Designing a minibinder against a Steinernema ShKT domain-containing protein

The target is a ShKT domain-containing protein from Steinernema, or possibly one domain of it: MKISALYTVVVVSAIHHFCASERIDPLCDEYQRWEDEYKCGPKEYLIAYAKHYCYLFTEPDLVATFTPIGKKSVFCIRLCLLDRTQKYLSDKKAPFNATDCAELNRVEHVDFHPECYQECGFCKLQPTDVGAALFKRLSTAFCKKSN

The starting binder has 69 residues: MSEAARKLLTFIRKIAPSKADLDEVEELALEVADELGFSPEEKEAVRELFREIAEERGGNPEVKHEFIW

The site is largely helical. The target's Phe57, Leu62, Val130, Leu134, Phe135 and Leu138 form a hydrophobic surface, accompanied by the charged Glu59, Asp61 and Arg137. The binder lays its first two helices across this surface, while its C-terminal tail reaches target Tyr49, His113 and Tyr117. Every structure and effect described here comes from a computer prediction of the interface, and none is measured.

What happens if two side chains on the binder's first helix shrink, through Leu8Val and Ile15Val? Leu8 rests on target Val130 and Leu134, while Ile15 only grazes target Tyr53, Leu56, Phe57 and Leu62. The pair is predicted to diminish binding greatly, and the binder can no longer be placed reliably. Valine's shorter reach and weaker helix preference may both matter, though the two substitutions cannot be judged separately.

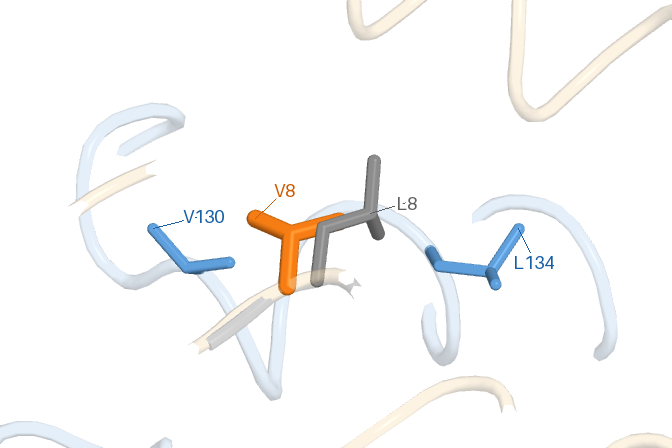
Leu8Val is overlaid on the earlier pose beside target Val130 and Leu134, with the old side chain gray, the new one orange and target residues blue. Throughout, dashed lines are the polar contacts of just the one model drawn; the text follows the consensus of the predictions, so the two can differ.

How does Val32Glu fare on the second helix, where the valine sits against target Ala133, Leu134 and Arg137? It ranks far worse than the start, with no dependable arrangement of the complex. Although an arginine is nearby, the likely cost of stripping water from a carboxylate in this nonpolar spot seems to outweigh any attraction.

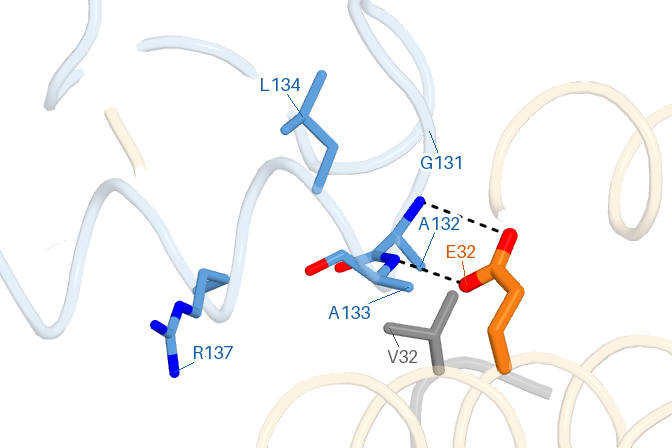
Val32Glu is shown with target Ala133, Leu134 and Arg137.

What about Lys7Glu, Glu35Phe and Leu36Phe together? On the first helix, Lys7 lies along target Thr65 and Val130. On the second, Glu35 forms a salt bridge with target Arg137, and Leu36 brushes target Pro127, Thr128 and Val130. The calculation strongly disfavors this design and leaves its position uncertain. Removing a salt bridge is one plausible cause, but the charge reversal and added bulk could contribute.

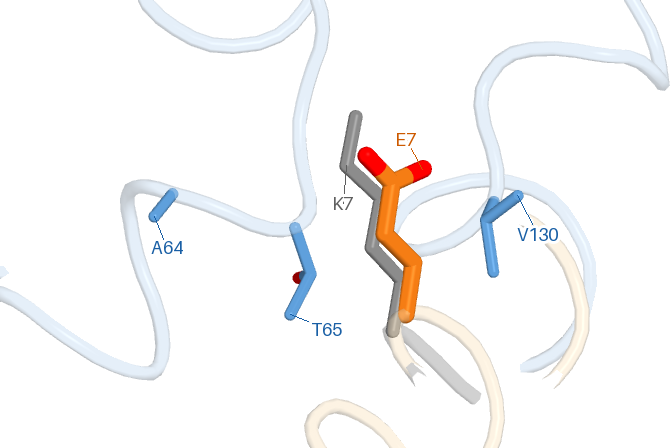
Lys7Glu is overlaid on the earlier pose near target Ala64, Thr65 and Val130.

And if Leu36Phe comes with Phe11Ala instead? Phe11 projects from the first helix among target Phe57, Leu62, Phe66, Gly131, Leu134 and Phe135. This combination is expected to reduce affinity sharply. The binder shifts, and although Phe36 meets target Thr128 and Val130, Ala11 scarcely reaches target Leu62 and Leu134. The hollow left by the missing ring is the likeliest problem, though Phe11Ala is never tested alone.

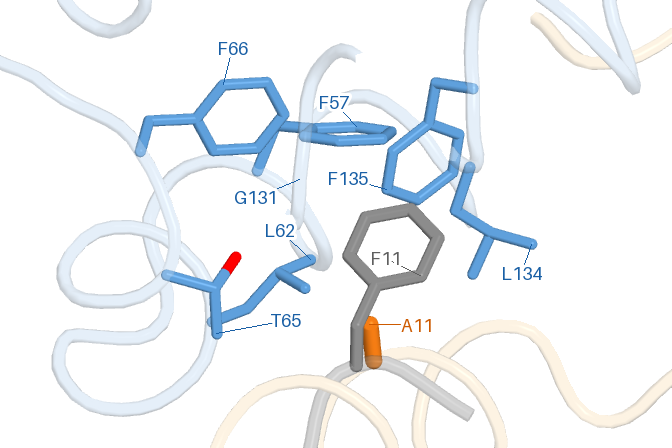
Phe11Ala is shown among target Phe57, Leu62, Phe66, Leu134 and Phe135.

What follows from Leu28Val and Ala29Arg on the second helix? Leu28 contacts target Arg137 and Leu138, and Ala29 faces target Leu134. The design ranks far worse and yields no trustworthy pose, so the starting binder remains the current lead. A long, charged arginine probably fits poorly where a methyl group meets a leucine, and the shorter valine may add to the loss.

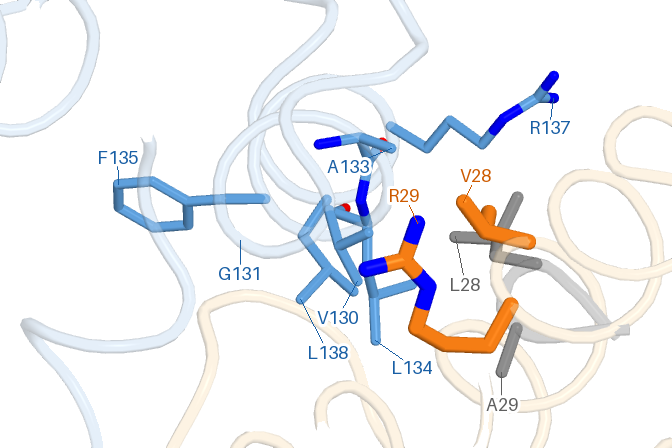
Leu28Val and Ala29Arg are overlaid on the earlier pose near target Leu134, Arg137 and Leu138.

What does Lys19Leu do in the loop after the first helix, where the lysine has no lasting contact with the target? It is predicted to boost binding greatly, and this design becomes the current lead. Leu19 settles against target Leu138, which binder Leu28 gives up. Nearby, binder Ile15 engages target Leu56 and Leu62, and binder Ser18 gains a hydrogen bond to target His52. A nonpolar side chain here apparently extends the hydrophobic face and helps seat the end of the helix.

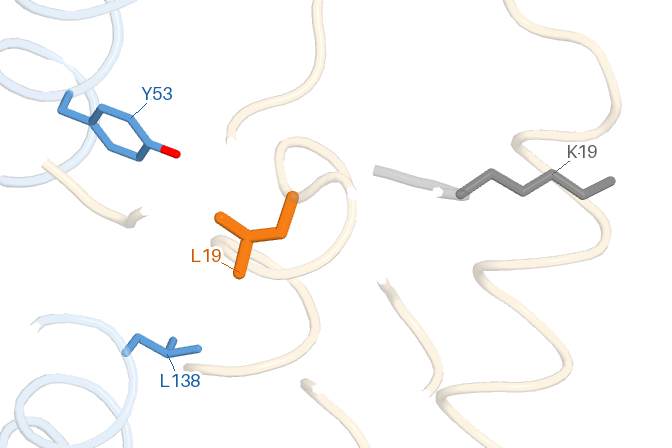
Lys19Leu is shown by target Tyr53 and Leu138, with the earlier binder overlaid on the new pose.

How does the interface respond to Ile15Trp, now that the isoleucine nestles against target Leu56, Phe57 and Leu62? The substitution is strongly disfavored by the calculation. Trp15 touches target Leu56, Leu134 and Leu138, while binder Leu19 loses target Leu138 and the tail loses its hydrogen bond to target His113. The large ring seems to disturb its neighbors' fit.

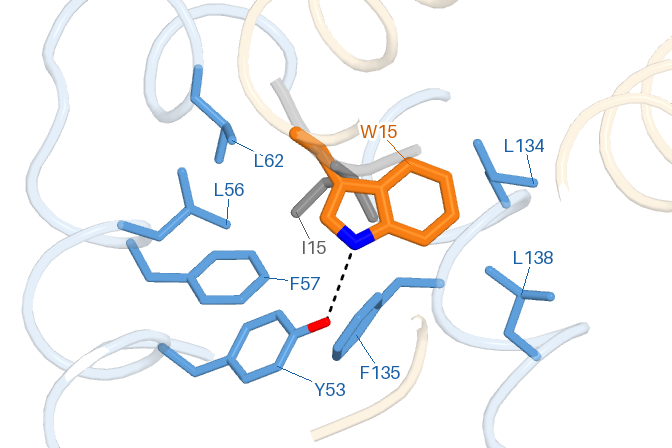
Ile15Trp is shown with target Leu56, Phe57, Leu62, Leu134 and Leu138.

Where do Lys14Glu and Leu36Ala take us? In the current lead, Lys14 on the first helix forms salt bridges with target Glu59 and Asp61 and leans on target Leu62, while Leu36 touches target Val130. The pair is expected to reduce affinity greatly, and no reliable placement emerges. Repulsion between the new glutamate and the target's acids is a reasonable explanation, perhaps compounded by trimming the leucine.

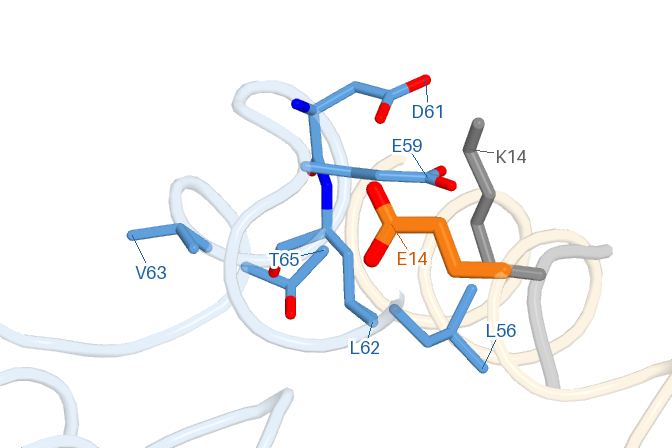
Lys14Glu is overlaid on the earlier pose beside target Glu59, Asp61 and Leu62.

What would you expect from Ser18Thr, Leu19Trp and His65Ala? Ser18 hydrogen-bonds to target His52, and Leu19 covers target Leu138. In the tail, His65 lies against target Tyr49 and Tyr53, with hydrogen bonds to that Tyr53 and the backbone of target Ala48. The design ranks worse. Thr18 keeps its bond and Trp19 spreads over target Tyr53, Phe135 and Leu138, but Ala65 makes no persistent contact. Losing the histidine's interactions may outweigh the gains, or the tryptophan may crowd its neighbors.

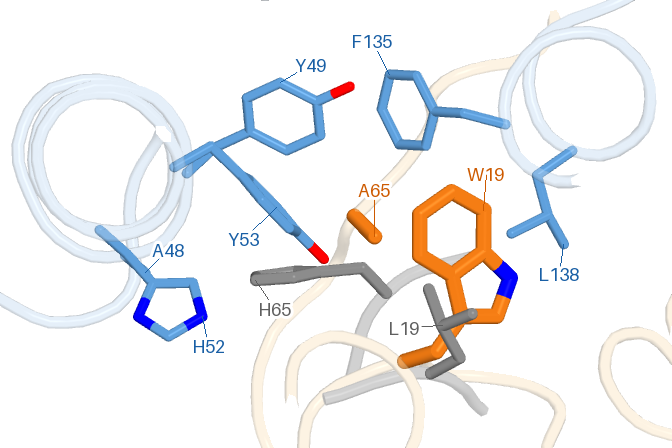
His65Ala and Leu19Trp are shown with target Ala48, Tyr49, Tyr53, Phe135 and Leu138.

Does Gly59Asn matter, at a binder loop position with no regular partner on the target? Predicted binding is essentially unchanged, and the substitution is not kept. Asn59 finds no partner either. Binder Lys14 loses its salt bridge to target Asp61, which suggests that this particular pairing is dispensable.

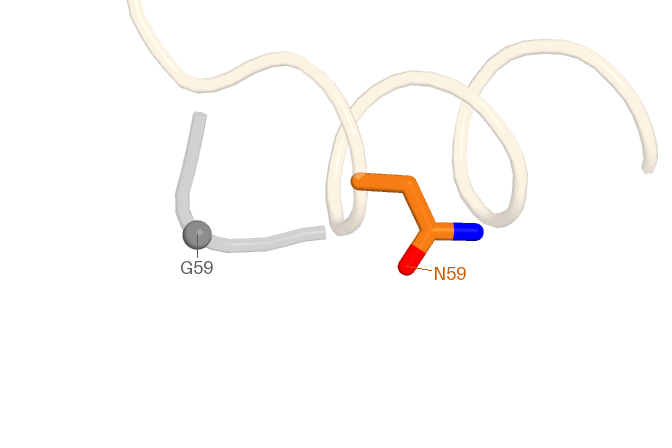
Gly59Asn is shown with the earlier binder overlaid on the new pose and no target residue close enough to draw.

How about Ser18His, Val46Ile and Val63Glu? Ser18 bonds to target His52, Val46 on the third helix does not engage the target, and Val63 in the tail touches target Lys43 and Ala48. This design ranks about the same, so the current lead stands. His18 both bonds to and rests against target His52, while Glu63 lets go of the target. Small gains and losses may cancel, or each may matter little.

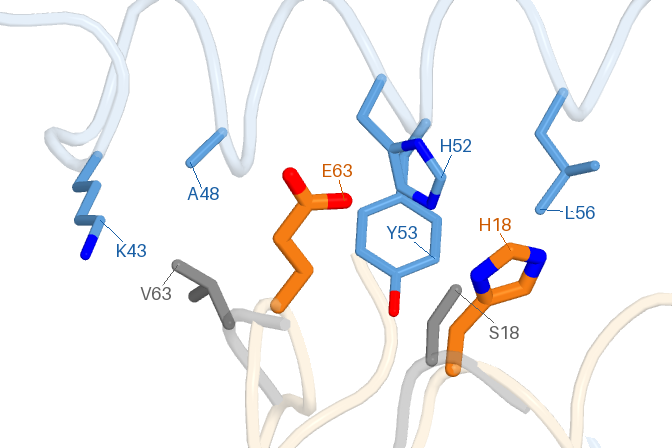
Ser18His and Val63Glu are shown with target Lys43, Ala48 and His52.

What happens at the tip of the tail with Ile68Pro and Trp69Gly? Ile68 contacts target Tyr53, Phe57, Phe135 and Leu138, and Trp69 reaches target Tyr53, Phe57, Val74, Ile77, Arg78 and Leu81. Both also make backbone hydrogen bonds. The pair is expected to enhance affinity and is carried forward. Pro68 retains most of the isoleucine's contacts and adds a backbone bond to target Ser139. Gly69 gives up the ring's contacts but keeps the backbone bonds to target Tyr49, His113 and Tyr117, while binder Phe67 gains target His109 and Phe142. Perhaps a rigid proline followed by a small, flexible residue seats the tail more comfortably, though neither can be credited alone.

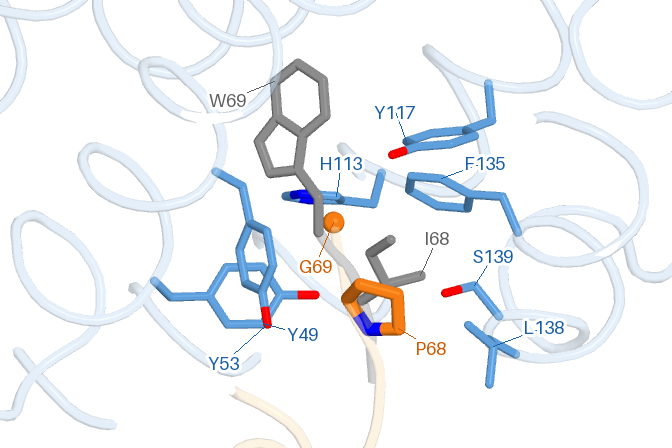
Ile68Pro and Trp69Gly are shown with target Tyr49, Tyr53, His113, Tyr117 and Ser139.

How do Phe38Leu, Val63Ile and Phe67His compare with that design? Phe38, in a binder loop, has no consistent target contact, and Val63 touches target Lys43. Phe67 meets target His109, Ser139 and Phe142 and bonds through its backbone to target Tyr49. The calculation favors the trio, making this the current lead. Leu38 and Ile63 behave like their predecessors, while His67 keeps target Tyr49 and Ser139 and adds a hydrogen bond to the backbone of target Leu138. Binder Leu36 also picks up target Val130. The new bond, which a phenyl ring cannot make, may explain the gain, but its share is not isolated.

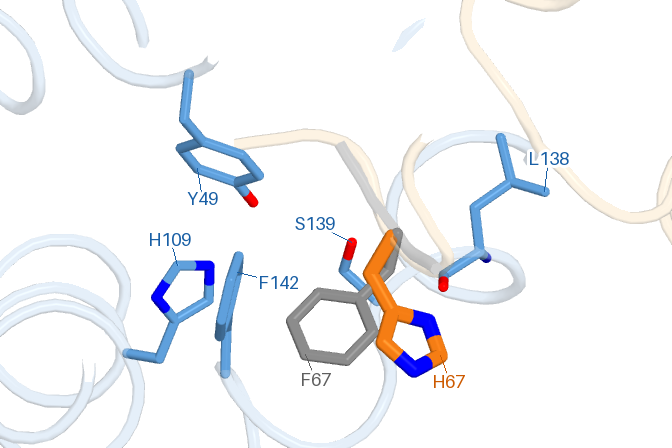
Phe67His is shown with target Tyr49, His109, Leu138, Ser139 and Phe142.

What is the effect of Leu28Glu, where the leucine lies against target Arg137 and Leu138? It is predicted to diminish binding. Glu28 keeps both contacts and even forms a salt bridge with the arginine, but binder Leu19 loses target Leu138 and binder Val32 loses target Arg137. Another charge pair apparently does not repay the disruption of nonpolar packing.

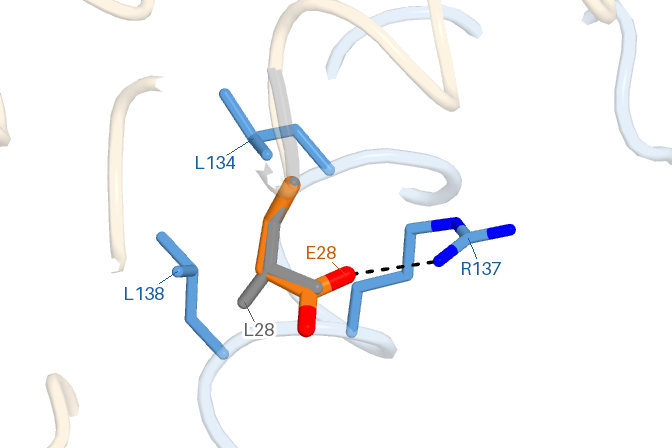
Leu28Glu is shown with target Leu134, Arg137 and Leu138.

Staying on the second helix, what do Glu24Phe and Glu31Lys do? Glu24 has no stable target partner, whereas Glu31 forms a salt bridge with target Arg137. The design ranks far worse, and its placement is too uncertain to interpret. Setting a lysine opposite the arginine probably turns attraction into repulsion, although the phenylalanine may also be at fault.

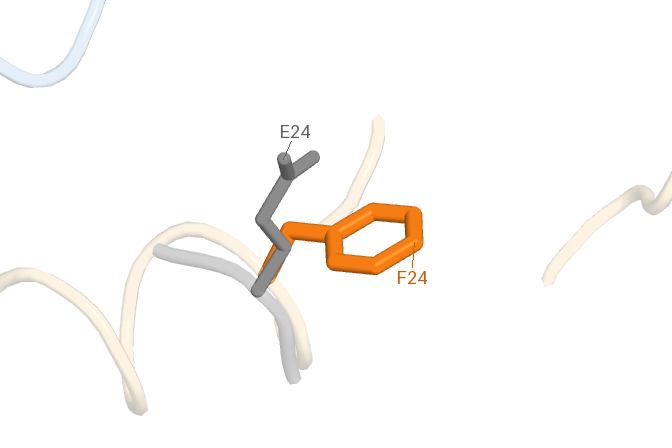
Glu24Phe is overlaid on the earlier pose, with no target residue close enough to draw.

What if Leu28Ala and His67Glu accompany Gly69Trp, which restores the original last residue? Leu28 touches target Arg137 and Leu138, His67 bonds to target Tyr49 and Leu138, and Gly69 bonds to target Tyr49, His113 and Tyr117. Together they are expected to reduce affinity markedly. Ala28 keeps its partners and Trp69 recovers its broad side-chain contacts, but Glu67 only skims the surface, and neither tail position bonds to target Tyr49 any longer. The weakened hydrogen-bond network may be responsible, along with packing lost at binder Leu8 and Leu19.

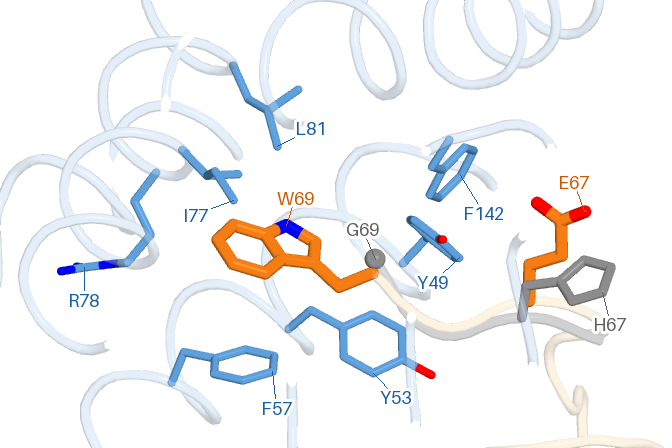
His67Glu and Gly69Trp are shown with target Tyr49, Tyr53, Phe57, Ile77 and Phe142.

How does Arg51Ala fare on the third helix, where the arginine has no sustained contact with the target? The calculation is essentially indifferent, and the current lead stays. Ala51 does not engage the target either, consistent with a position outside the interface.

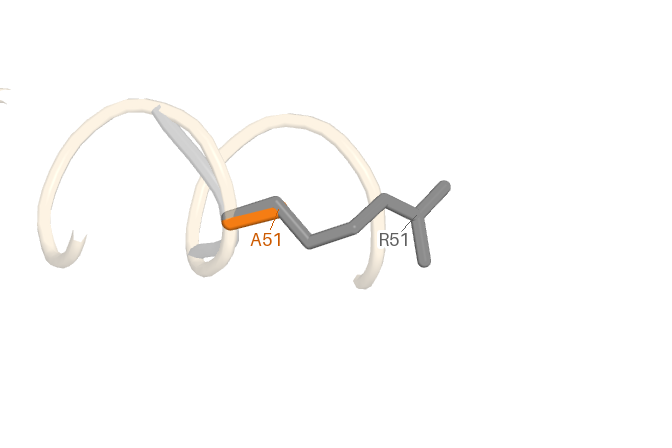
Arg51Ala is shown with no target residue close enough to draw.

What happens when Glu24Phe and Glu31Lys are joined by Glu44Gln on the third helix? Of these binder glutamates, only Glu31 has a regular partner, target Arg137. The combination is predicted to diminish binding greatly, again without a credible pose. Neutralizing Glu44 offers no rescue, and the shared pair of substitutions is the likely cause.

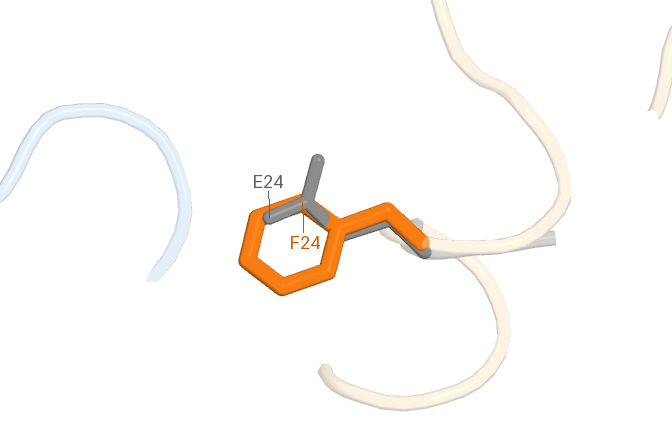
Glu24Phe from this design is overlaid on the earlier pose, with no target residue in drawing range.

The best design overall carries Lys19Leu, Phe38Leu, Val63Ile, Phe67His, Ile68Pro and Trp69Gly, and it ranks far better than the start: MSEAARKLLTFIRKIAPSLADLDEVEELALEVADELGLSPEEKEAVRELFREIAEERGGNPEIKHEHPG

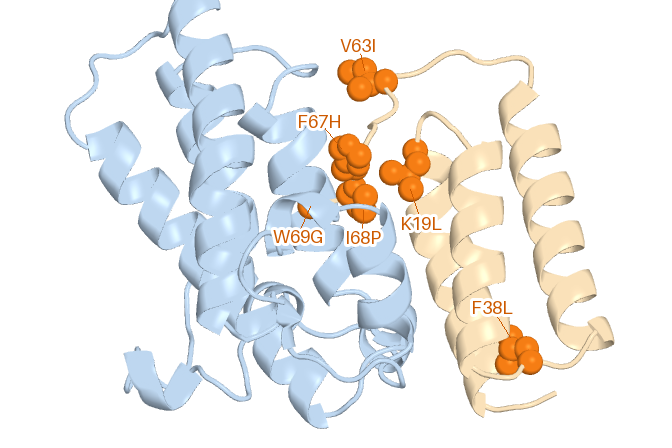
The whole final complex is shown with the target pale blue, the binder pale orange and side chains that differ from the start as orange spheres.

So what does this target want from a binder? The predictions favor a closely fitted hydrophobic face, with an aromatic ring at binder position 11, medium-sized aliphatic side chains at 8, 15, 28 and 32, a small residue at 29, and leucine at 19 to cover target Leu138. Around it they favor complementary charges, with binder Lys14 opposite target Glu59 and binder Glu31 and Glu35 beside target Arg137. Single substitutions support the preferences at 15, 19, 28 and 32, while the rest are inferred from contacts and combined changes.

In the binder's tail, the predictions favor hydrogen-bonding histidines at 65 and 67 and a compact proline-glycine ending whose backbone reaches target Tyr49, His113, Tyr117 and Ser139. Binder positions 51 and 59 appear tolerant. The changes to avoid, by these calculations, are acids at 28 or 32, tryptophan at 15 and, probably, hollowing out the hydrophobic face or reversing the charges at 14 and 31.